# Nanobody mutations against a bacterial molybdopterin synthase sulfur carrier subunit

The starting design was a 115-residue nanobody (VHH), modelled with both its CDR loops and its framework against a bacterial molybdopterin synthase sulfur carrier subunit.

Target sequence: MIKVLLFAHLKEQAGRSEMDINCEKMTVAELRQALAEKGILQQDAVMVAVNEEFARDEEMVHSGDTVALIPPVSGG

Starting nanobody: QVQLQESGGGLVQPGGSLRLSCAASGSISSAVLVGWYRQPPGKQREWVATIFSSGNANYADSVKGRFAISRDNAKNTVYLQMNDLKPEDTAVYYCNALFRDDESWGQGTQVTVSS

Predicted structure:
């Protein structure tokens, strides 16, 4: 299971602070797509941390990993 | 609601150093992560550095090796040590804290790197 941590408006959109993805492995890009299909991500603006280390879209996420979605930076 | 206030900005020559502070009105130790962001003149706000509650730190490539983020839970403060500053580091710097149930932003502190 891949554990996904949700914060701020992402938590509100999903109705929970965390969720599980039942998958052996996927890329960060595939993870973003899966979450977008669930209505959690509107755009690909969030930063993704895998086990507290920020990861690029081509990097792999494995079962047992914890993924944090850090909300997009709004302009100010 | 935890409030954040940045300080430590100013005018500095290229190659110089500054230490920014982000002081919290409540317990910063309950934040899952704390980050520094910056907004250069005429540009969008960009991520700089993040420290997780575990102490793990992450940095944008443009600042890696020059900036260091740290936290002092006893003082409810997160620091950004900025060394070898360059003109392109000129920006308003903001701190942000993500809690399980909430999010807080500071109002920003100006850093200007000019010869």
């Amino acid at each position: 299971m891949i554990k996904v941590l949700l914060f701020a408006h992402l938590k509100e959109q999903a109705g929970r602070s965390e969720m599980d993805i039942n998958c052996e492995k996927m890329t960060v890009a595939e993870l973003r797509q899966a979450l977008a299909e669930k209505g959690i991500l509107q755009q690909d603006a969030v930063m993704v941390a895998v086990n507290e280390e920020f990861a690029r879209d081509e990097e792999m996420v494995h079962s047992g990993d914890t993924v944090a979605l850090i909300p997009p930076v709004s302009g100010g | 609601q935890v409030q954040l206030q940045e300080s430590g900005g100013g005018l500095v020559q290229p190659g110089g150093s500054l230490r920014l502070s982000c002081a919290a009105s409540g317990s910063i130790s309950s934040a899952v992560l704390v980050g520094w962001y910056r907004q250069p003149p005429g540009k969008q706000r960009e991520w700089v550095a993040t420290i997780f509650s575990s102490g793990n730190a992450n940095y944008a490539d443009s600042v890696k090796g020059r900036f260091a983020i740290s936290r002092d839970n006893a003082k409810n403060t997160v620091y950004l040590q900025m060394n070898d500053l360059k003109p392109e580091d000129t920006a308003v710097y903001y701190c942000n804290a993500l809690f399980r149930d909430d999010e807080s932003w500071g109002q920003g502190t100006q850093v200007t790197v000019s010869s």

Residues are numbered sequentially along each chain, not by an antibody scheme. All structures were predicted and all outcomes computed at their interfaces; nothing was measured.

The binder's Val32 (CDR1) and Leu98 (CDR3) rested on target Phe7, and its Leu33 on target Ile70. In CDR2, Thr50, Phe52 and Asn58 gathered around target Phe54, while Ser54, Asn56 and Asn58 hydrogen-bonded to target Glu52. From the framework, Tyr37 and Trp47 met target Met47, Trp47 also reached target Phe54, and Arg45 lay against target Val73. This design was the first running best.

## F52Y

The CDR2 mutation F52Y underperformed in silico and was dropped. Binder Phe52 had lain against target Glu52 and Phe54, but with tyrosine the nanobody could not be placed reliably. The only addition was a hydroxyl, which suggests that this site had no room or no bonding partner for it.

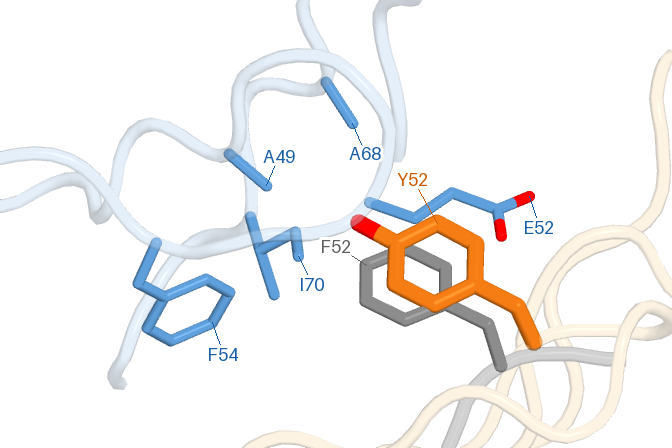
F52Y near target Glu52, Phe54 and Ile70, with the old side chain in gray, the new one in orange and target residues in blue. Here and below, any dashes link polar atoms that lie close in one sampled model; the text follows the consensus of the predictions, so the two can differ.

## R100L

R100L, in CDR3, made no appreciable computed difference. The arginine had only grazed target Lys11, and the leucine hydrogen-bonded to that residue through its backbone. Such a bond needs no particular side chain, and the starting design remained the running best.

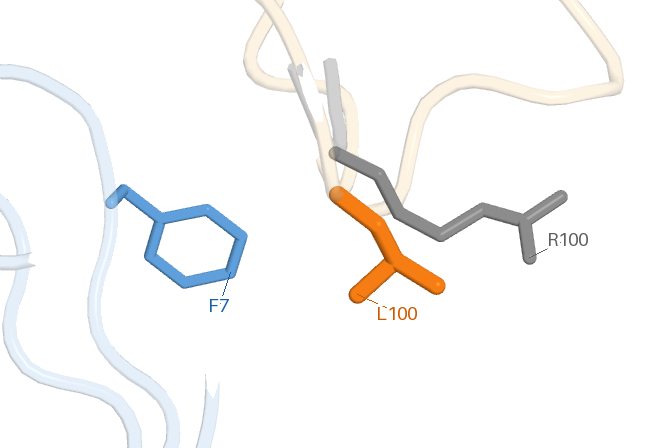
R100L beside target Phe7.

## L98D and F99I

Together, L98D and F99I in CDR3 were computed to be unfavorable and were discarded. Binder Leu98 had leaned on target Phe7, which Phe99 only brushed, and the mutant had no dependable binding geometry. A carboxylate against an aromatic face was a plausible cause, though neither mutation was tested alone.

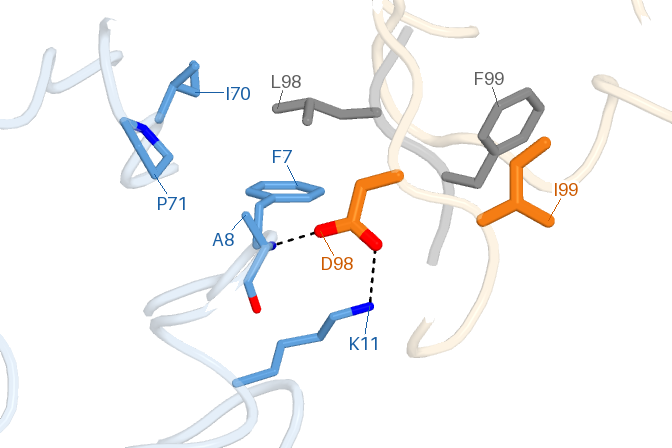
L98D and F99I near target Phe7, Ile70 and Pro71.

## N58Y and D101S

The design carrying N58Y in CDR2 and D101S in CDR3 underperformed the running best and was set aside. Binder Asn58 had bonded to the backbone of target Glu52 and Phe54, whereas Asp101 scarcely reached target Lys11. Position 58 had more to lose, but the mutant's placement was too uncertain to show what happened.

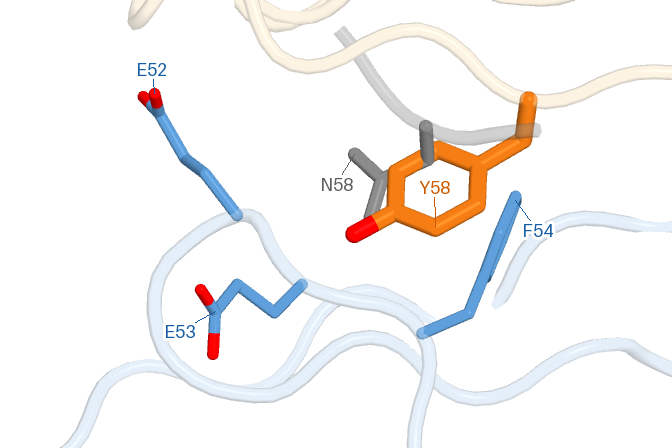
N58Y beside target Glu52, Glu53 and Phe54.

## V32S, T50Q and N58W

Combining V32S, T50Q and N58W was computed to be strongly unfavorable, and none was kept. Serine removed nonpolar surface that had faced target Phe7, while both CDR2 mutations put larger side chains beside target Phe54. No trustworthy complex emerged, so lost contact could not be distinguished from crowding.

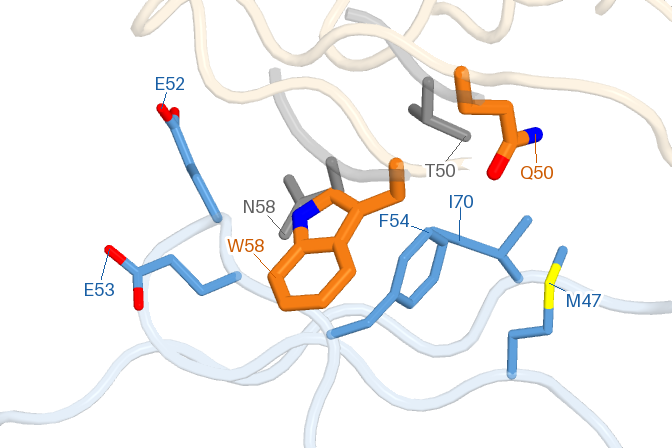
N58W and T50Q near target Met47, Glu52 and Phe54.

## V32S, L33K and F52M

V32S, L33K and F52M underperformed by a wide margin in silico, leaving the running best unchanged. The original side chains had covered target Phe7, Ile70 and Phe54, respectively, and their replacements gave no settled binding mode. Swapping hydrophobic residues for a polar, a charged and a flexible one probably disrupted too much of that cover at once.

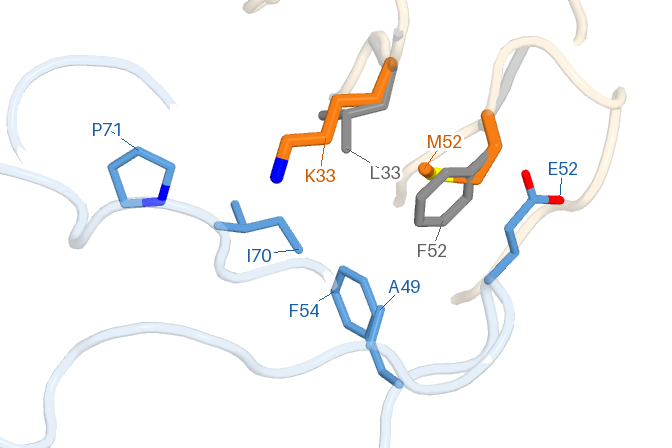
F52M and L33K laid onto the earlier design's pose, near target Phe54, Ile70 and Pro71.

## D101E

Lengthening the CDR3 acid with D101E was computationally neutral and was not adopted. A faint contact with target Lys11 became a hydrogen bond from the binder's backbone, and binder Glu103 gained a bond to target Ser74. The extra reach did not produce a salt bridge.

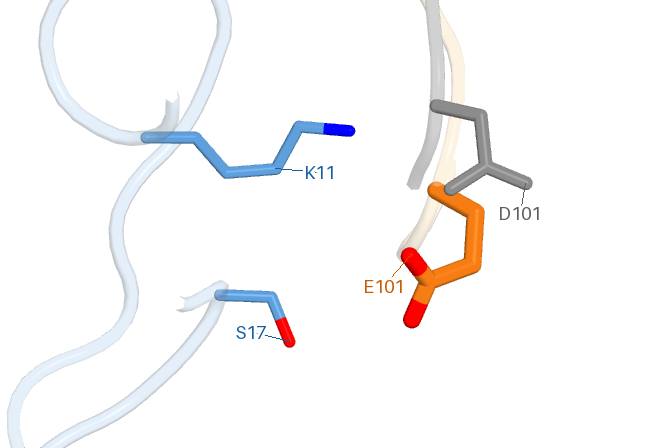
D101E near target Lys11 and Ser17.

## D101T

D101T also came out level with the running best in silico and was left behind. Threonine made the same kind of backbone bond to target Lys11 as glutamate had. In this design, the charge at binder position 101 seemed to matter little.

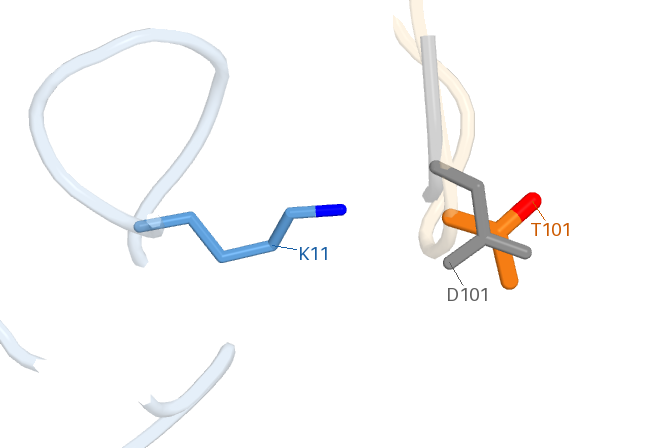
D101T beside target Lys11.

## V32Y and S53Q

With V32Y in CDR1 and S53Q in CDR2, the design outperformed the start in silico and became the running best. Valine had met only target Phe7, but tyrosine extended to Leu5 and Ala68 on the target's strands. Binder Gln53 just brushed target Glu52, where serine had made no lasting contact.

Binder Phe52 also reached target Ala49, while Asn56 and Asn58 lost their bonds to target Glu52. Broader hydrophobic coverage by the ring was the likelier benefit, although the two mutations were not separated.

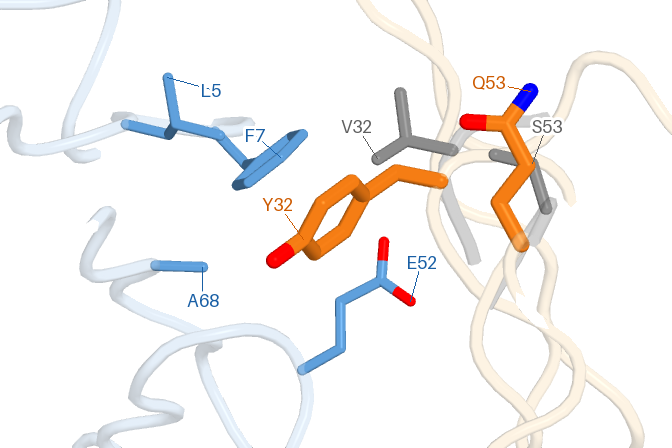
V32Y and S53Q with target Leu5, Phe7, Glu52 and Ala68.

## E103W

The CDR3 mutation E103W was computed to be favorable and was carried forward. Glutamate had hovered at the edge of target Ala8 and Ser74. Tryptophan lay across target Ile70, Pro71 and Val73 and hydrogen-bonded to the backbone of Pro71 and Pro72. An indole offers a broad nonpolar face and an NH donor, which probably suited this proline-rich stretch.

Binder Arg100 also gained a main-chain bond with target Ala8 and contact with target Lys11. Framework Arg45 and Trp47 lost touch with target Val73 and Met47, respectively.

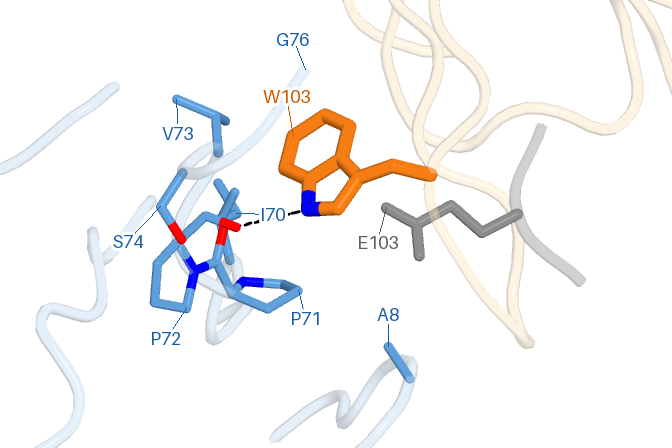
E103W beside target Ile70, Pro71, Pro72 and Val73.

## D101E in the Trp103 background

Repeated on the new running best, D101E again left the computed result about the same and was not kept. Binder Asp101 by now formed a salt bridge with target Lys11, which glutamate exchanged for a glancing contact with target Ala8. The bridge apparently contributed little.

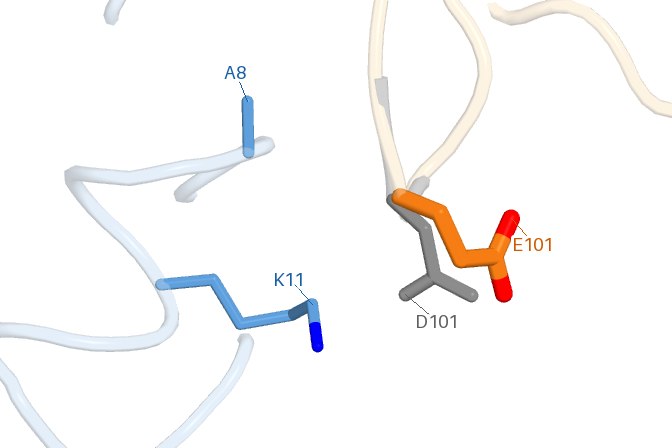
D101E near target Ala8 and Lys11.

## N56T, L98I and R100L

The combination of N56T, L98I and R100L badly underperformed in silico and was rejected. Binder Thr56 gained a hydrogen bond to target Glu52, but CDR3 lost much of its contact. Leu98 had spanned target Phe7, Ile70 and Pro71, and isoleucine retained only Phe7. Position 100 likewise kept only target Phe7, giving up Leu6, Ala8, Lys11 and Ser17.

Binder Trp103 also lost target Ile70 and its bond to Pro71. Isoleucine branches closer to the backbone than leucine and may have displaced the loop, but this design did not isolate that effect.

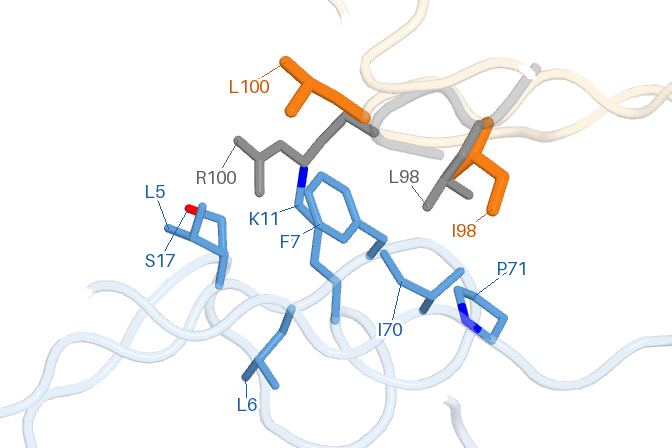
R100L and L98I near target Phe7, Lys11, Ile70 and Pro71.

## Q53G, D101S and W103E

Q53G, D101S and W103E were computed to be unfavorable as a set and went no further. Binder Gly53 made no steady contact, and Ser101 traded the salt bridge to target Lys11 for a backbone bond. Glu103 bonded to target Ser74 but abandoned the Ile70 to Val73 stretch, and binder Arg100 lost its bond with target Ala8. Since tryptophan alone had helped, its removal probably explained much of the decline.

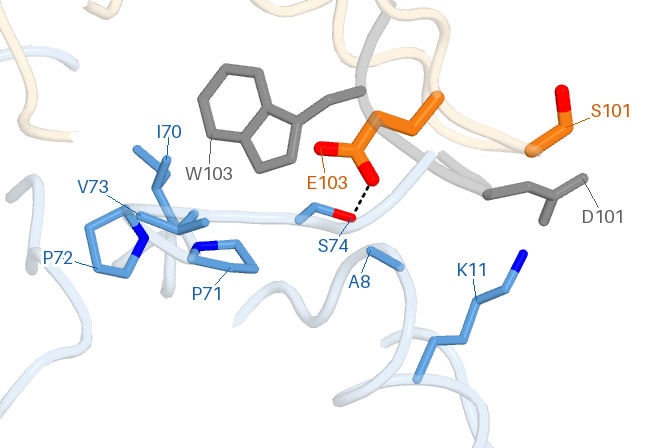
W103E and D101S near target Lys11, Ile70, Pro71 and Ser74.

## R100L in the Trp103 background

Made alone on the running best, R100L outperformed it in silico and was retained. Leucine preserved the main-chain bond with target Ala8 and the contact with target Lys11, but gave up arginine's contact with target Phe7 and Ser17 and its bonds to the Leu6 and Ser17 backbone.

The contacts did not explain the gain. Removing a positive charge beside the lysine may have helped once the loop lay closer, which would fit the earlier neutral result. The outcome also suggested that the setback with N56T and L98I arose from those mutations or from the combination.

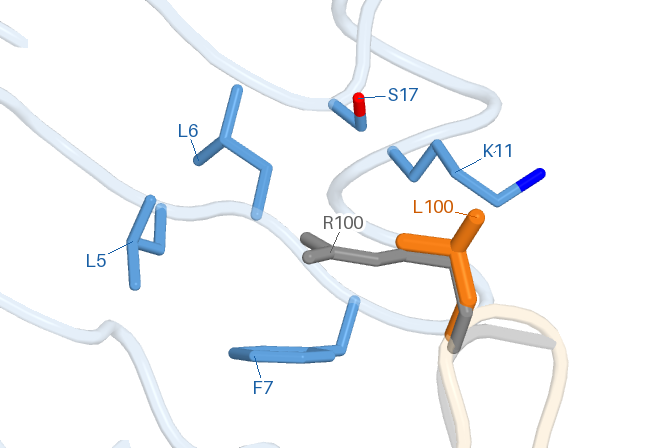
R100L among target Leu6, Phe7, Lys11 and Ser17.

## Y32D and D101G

Pairing Y32D with D101G was computed to be highly unfavorable, so both were dropped. Binder Asp32 kept target Phe7 but lost Leu5 and Ala68, and Gly101 could not form the salt bridge. Binder Leu98 left target Ile70 and Leu100 lost its bond with target Ala8, while CDR2 reshuffled its bonds to target Glu52. A charge on the hydrophobic patch and a more flexible CDR3 could both have contributed.

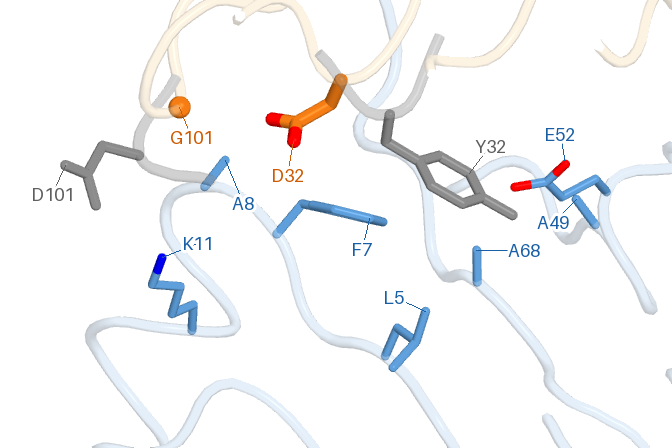
Y32D and D101G near target Leu5, Phe7, Lys11 and Ala68.

## Y32W, N58E and L100V

The design with Y32W, N58E and L100V underperformed in silico and was not taken forward. Binder Trp32 kept tyrosine's partners and added target Ala49, Glu52 and Ile70, while Glu58 and Val100 preserved their predecessors' contacts. Wider contact was therefore not enough. Crowding by the indole, or repulsion between binder Glu58 and target Glu52 and Glu53, remained possible but unproven.

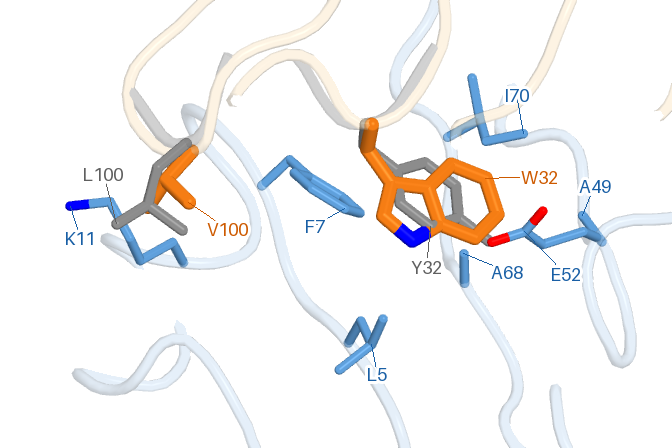
Y32W and L100V near target Leu5, Phe7, Lys11 and Ile70.

## S54L

In CDR2, S54L had no clear computed effect, and the running best stood. Leucine kept the binder's backbone bond to target Glu52 and replaced serine's side-chain bond with nonpolar contact. The two ways of meeting the glutamate appeared roughly equivalent.

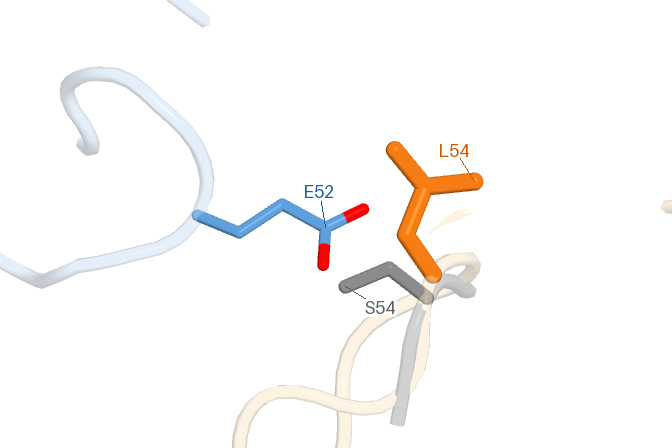
S54L beside target Glu52.

## L33Y, S54L and N58H

L33Y, S54L and N58H together outperformed the running best in silico and replaced it. Binder position 33 switched from target Ile70 to Phe54, giving an aromatic pairing, while binder Tyr32 and Phe52 took up contact with Ile70. His58 lay against target Glu53 and Phe54 and bonded to the backbone of Glu52 rather than Phe54. Binder Leu54 behaved as before, and Leu100 reached target Ser17.

Because S54L alone had been neutral, the gain probably involved Tyr33, His58 or both.

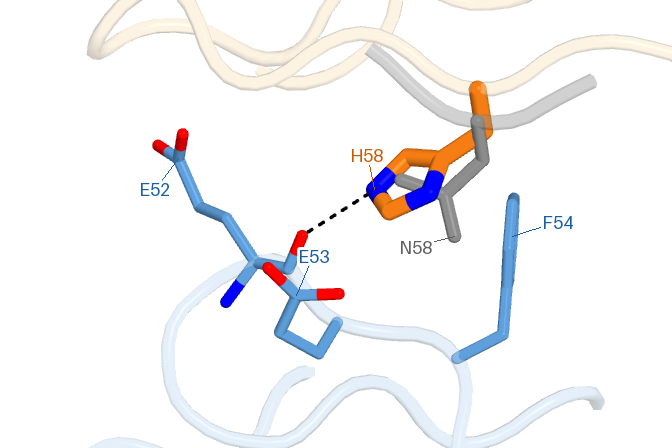
N58H beside target Glu52, Glu53 and Phe54.

## F52H

The CDR2 mutation F52H was computed to be sharply unfavorable and was discarded. Binder Phe52 had been nestled among target Ala49, Glu52, Phe54 and Ile70, and with histidine no reliable complex was predicted. Taken with F52Y, this suggested that the site tolerates polar atoms on the ring poorly.

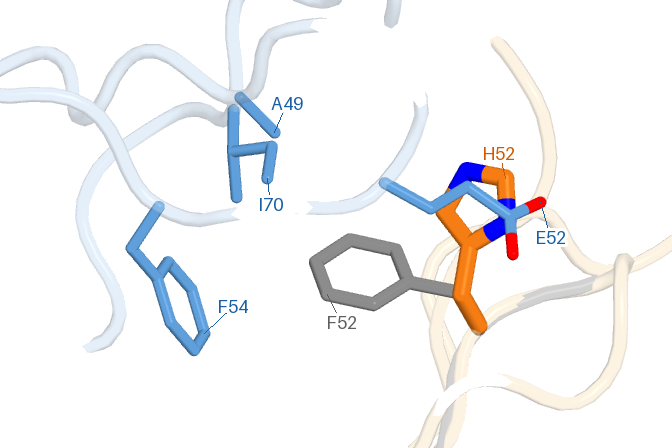
F52H laid onto the earlier design's pose, among target Ala49, Glu52, Phe54 and Ile70.

## The final design and what the target favors

The best design overall carried V32Y, L33Y, S53Q, S54L, N58H, R100L and E103W. It far outperformed the start in silico, and its interface was predicted with confidence.

Final nanobody: QVQLQESGGGLVQPGGSLRLSCAASGSISSAYYVGWYRQPPGKQREWVATIFQLGNAHYADSVKGRFAISRDNAKNTVYLQMNDLKPEDTAVYYCNALFLDDWSWGQGTQVTVSS

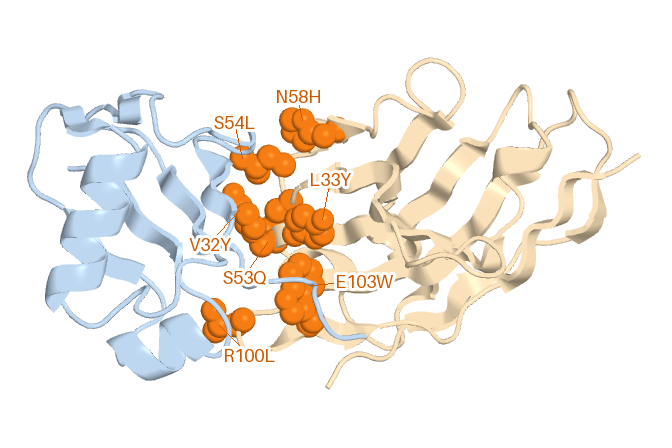
The whole final complex, with the target in pale blue, the binder in pale orange and side chains that differ from the start as orange spheres.

The predictions favor aromatic cover of the target's hydrophobic face. Binder Phe52 belongs among target Ala49, Phe54 and Ile70, and Trp103 along target Ile70 to Val73, where it can also bond to the backbone. Single mutations support both choices. Less directly, the results favor binder Tyr32 over target Leu5, Phe7 and Ala68, Leu98 between target Phe7 and Pro71, and Tyr33 and His58 around target Phe54.

Toward the edge, they favor leucine at binder position 100, with its backbone bonded to target Ala8. Binder positions 54 and 101 look more permissive, since giving up a side-chain hydrogen bond or a salt bridge there made little computed difference.

The clearest thing to avoid is a polar ring at binder position 52. Serine or aspartate at 32, lysine at 33, aspartate or isoleucine at 98, and tyrosine, tryptophan or glutamate at 58 also call for caution, though each appeared only alongside other mutations.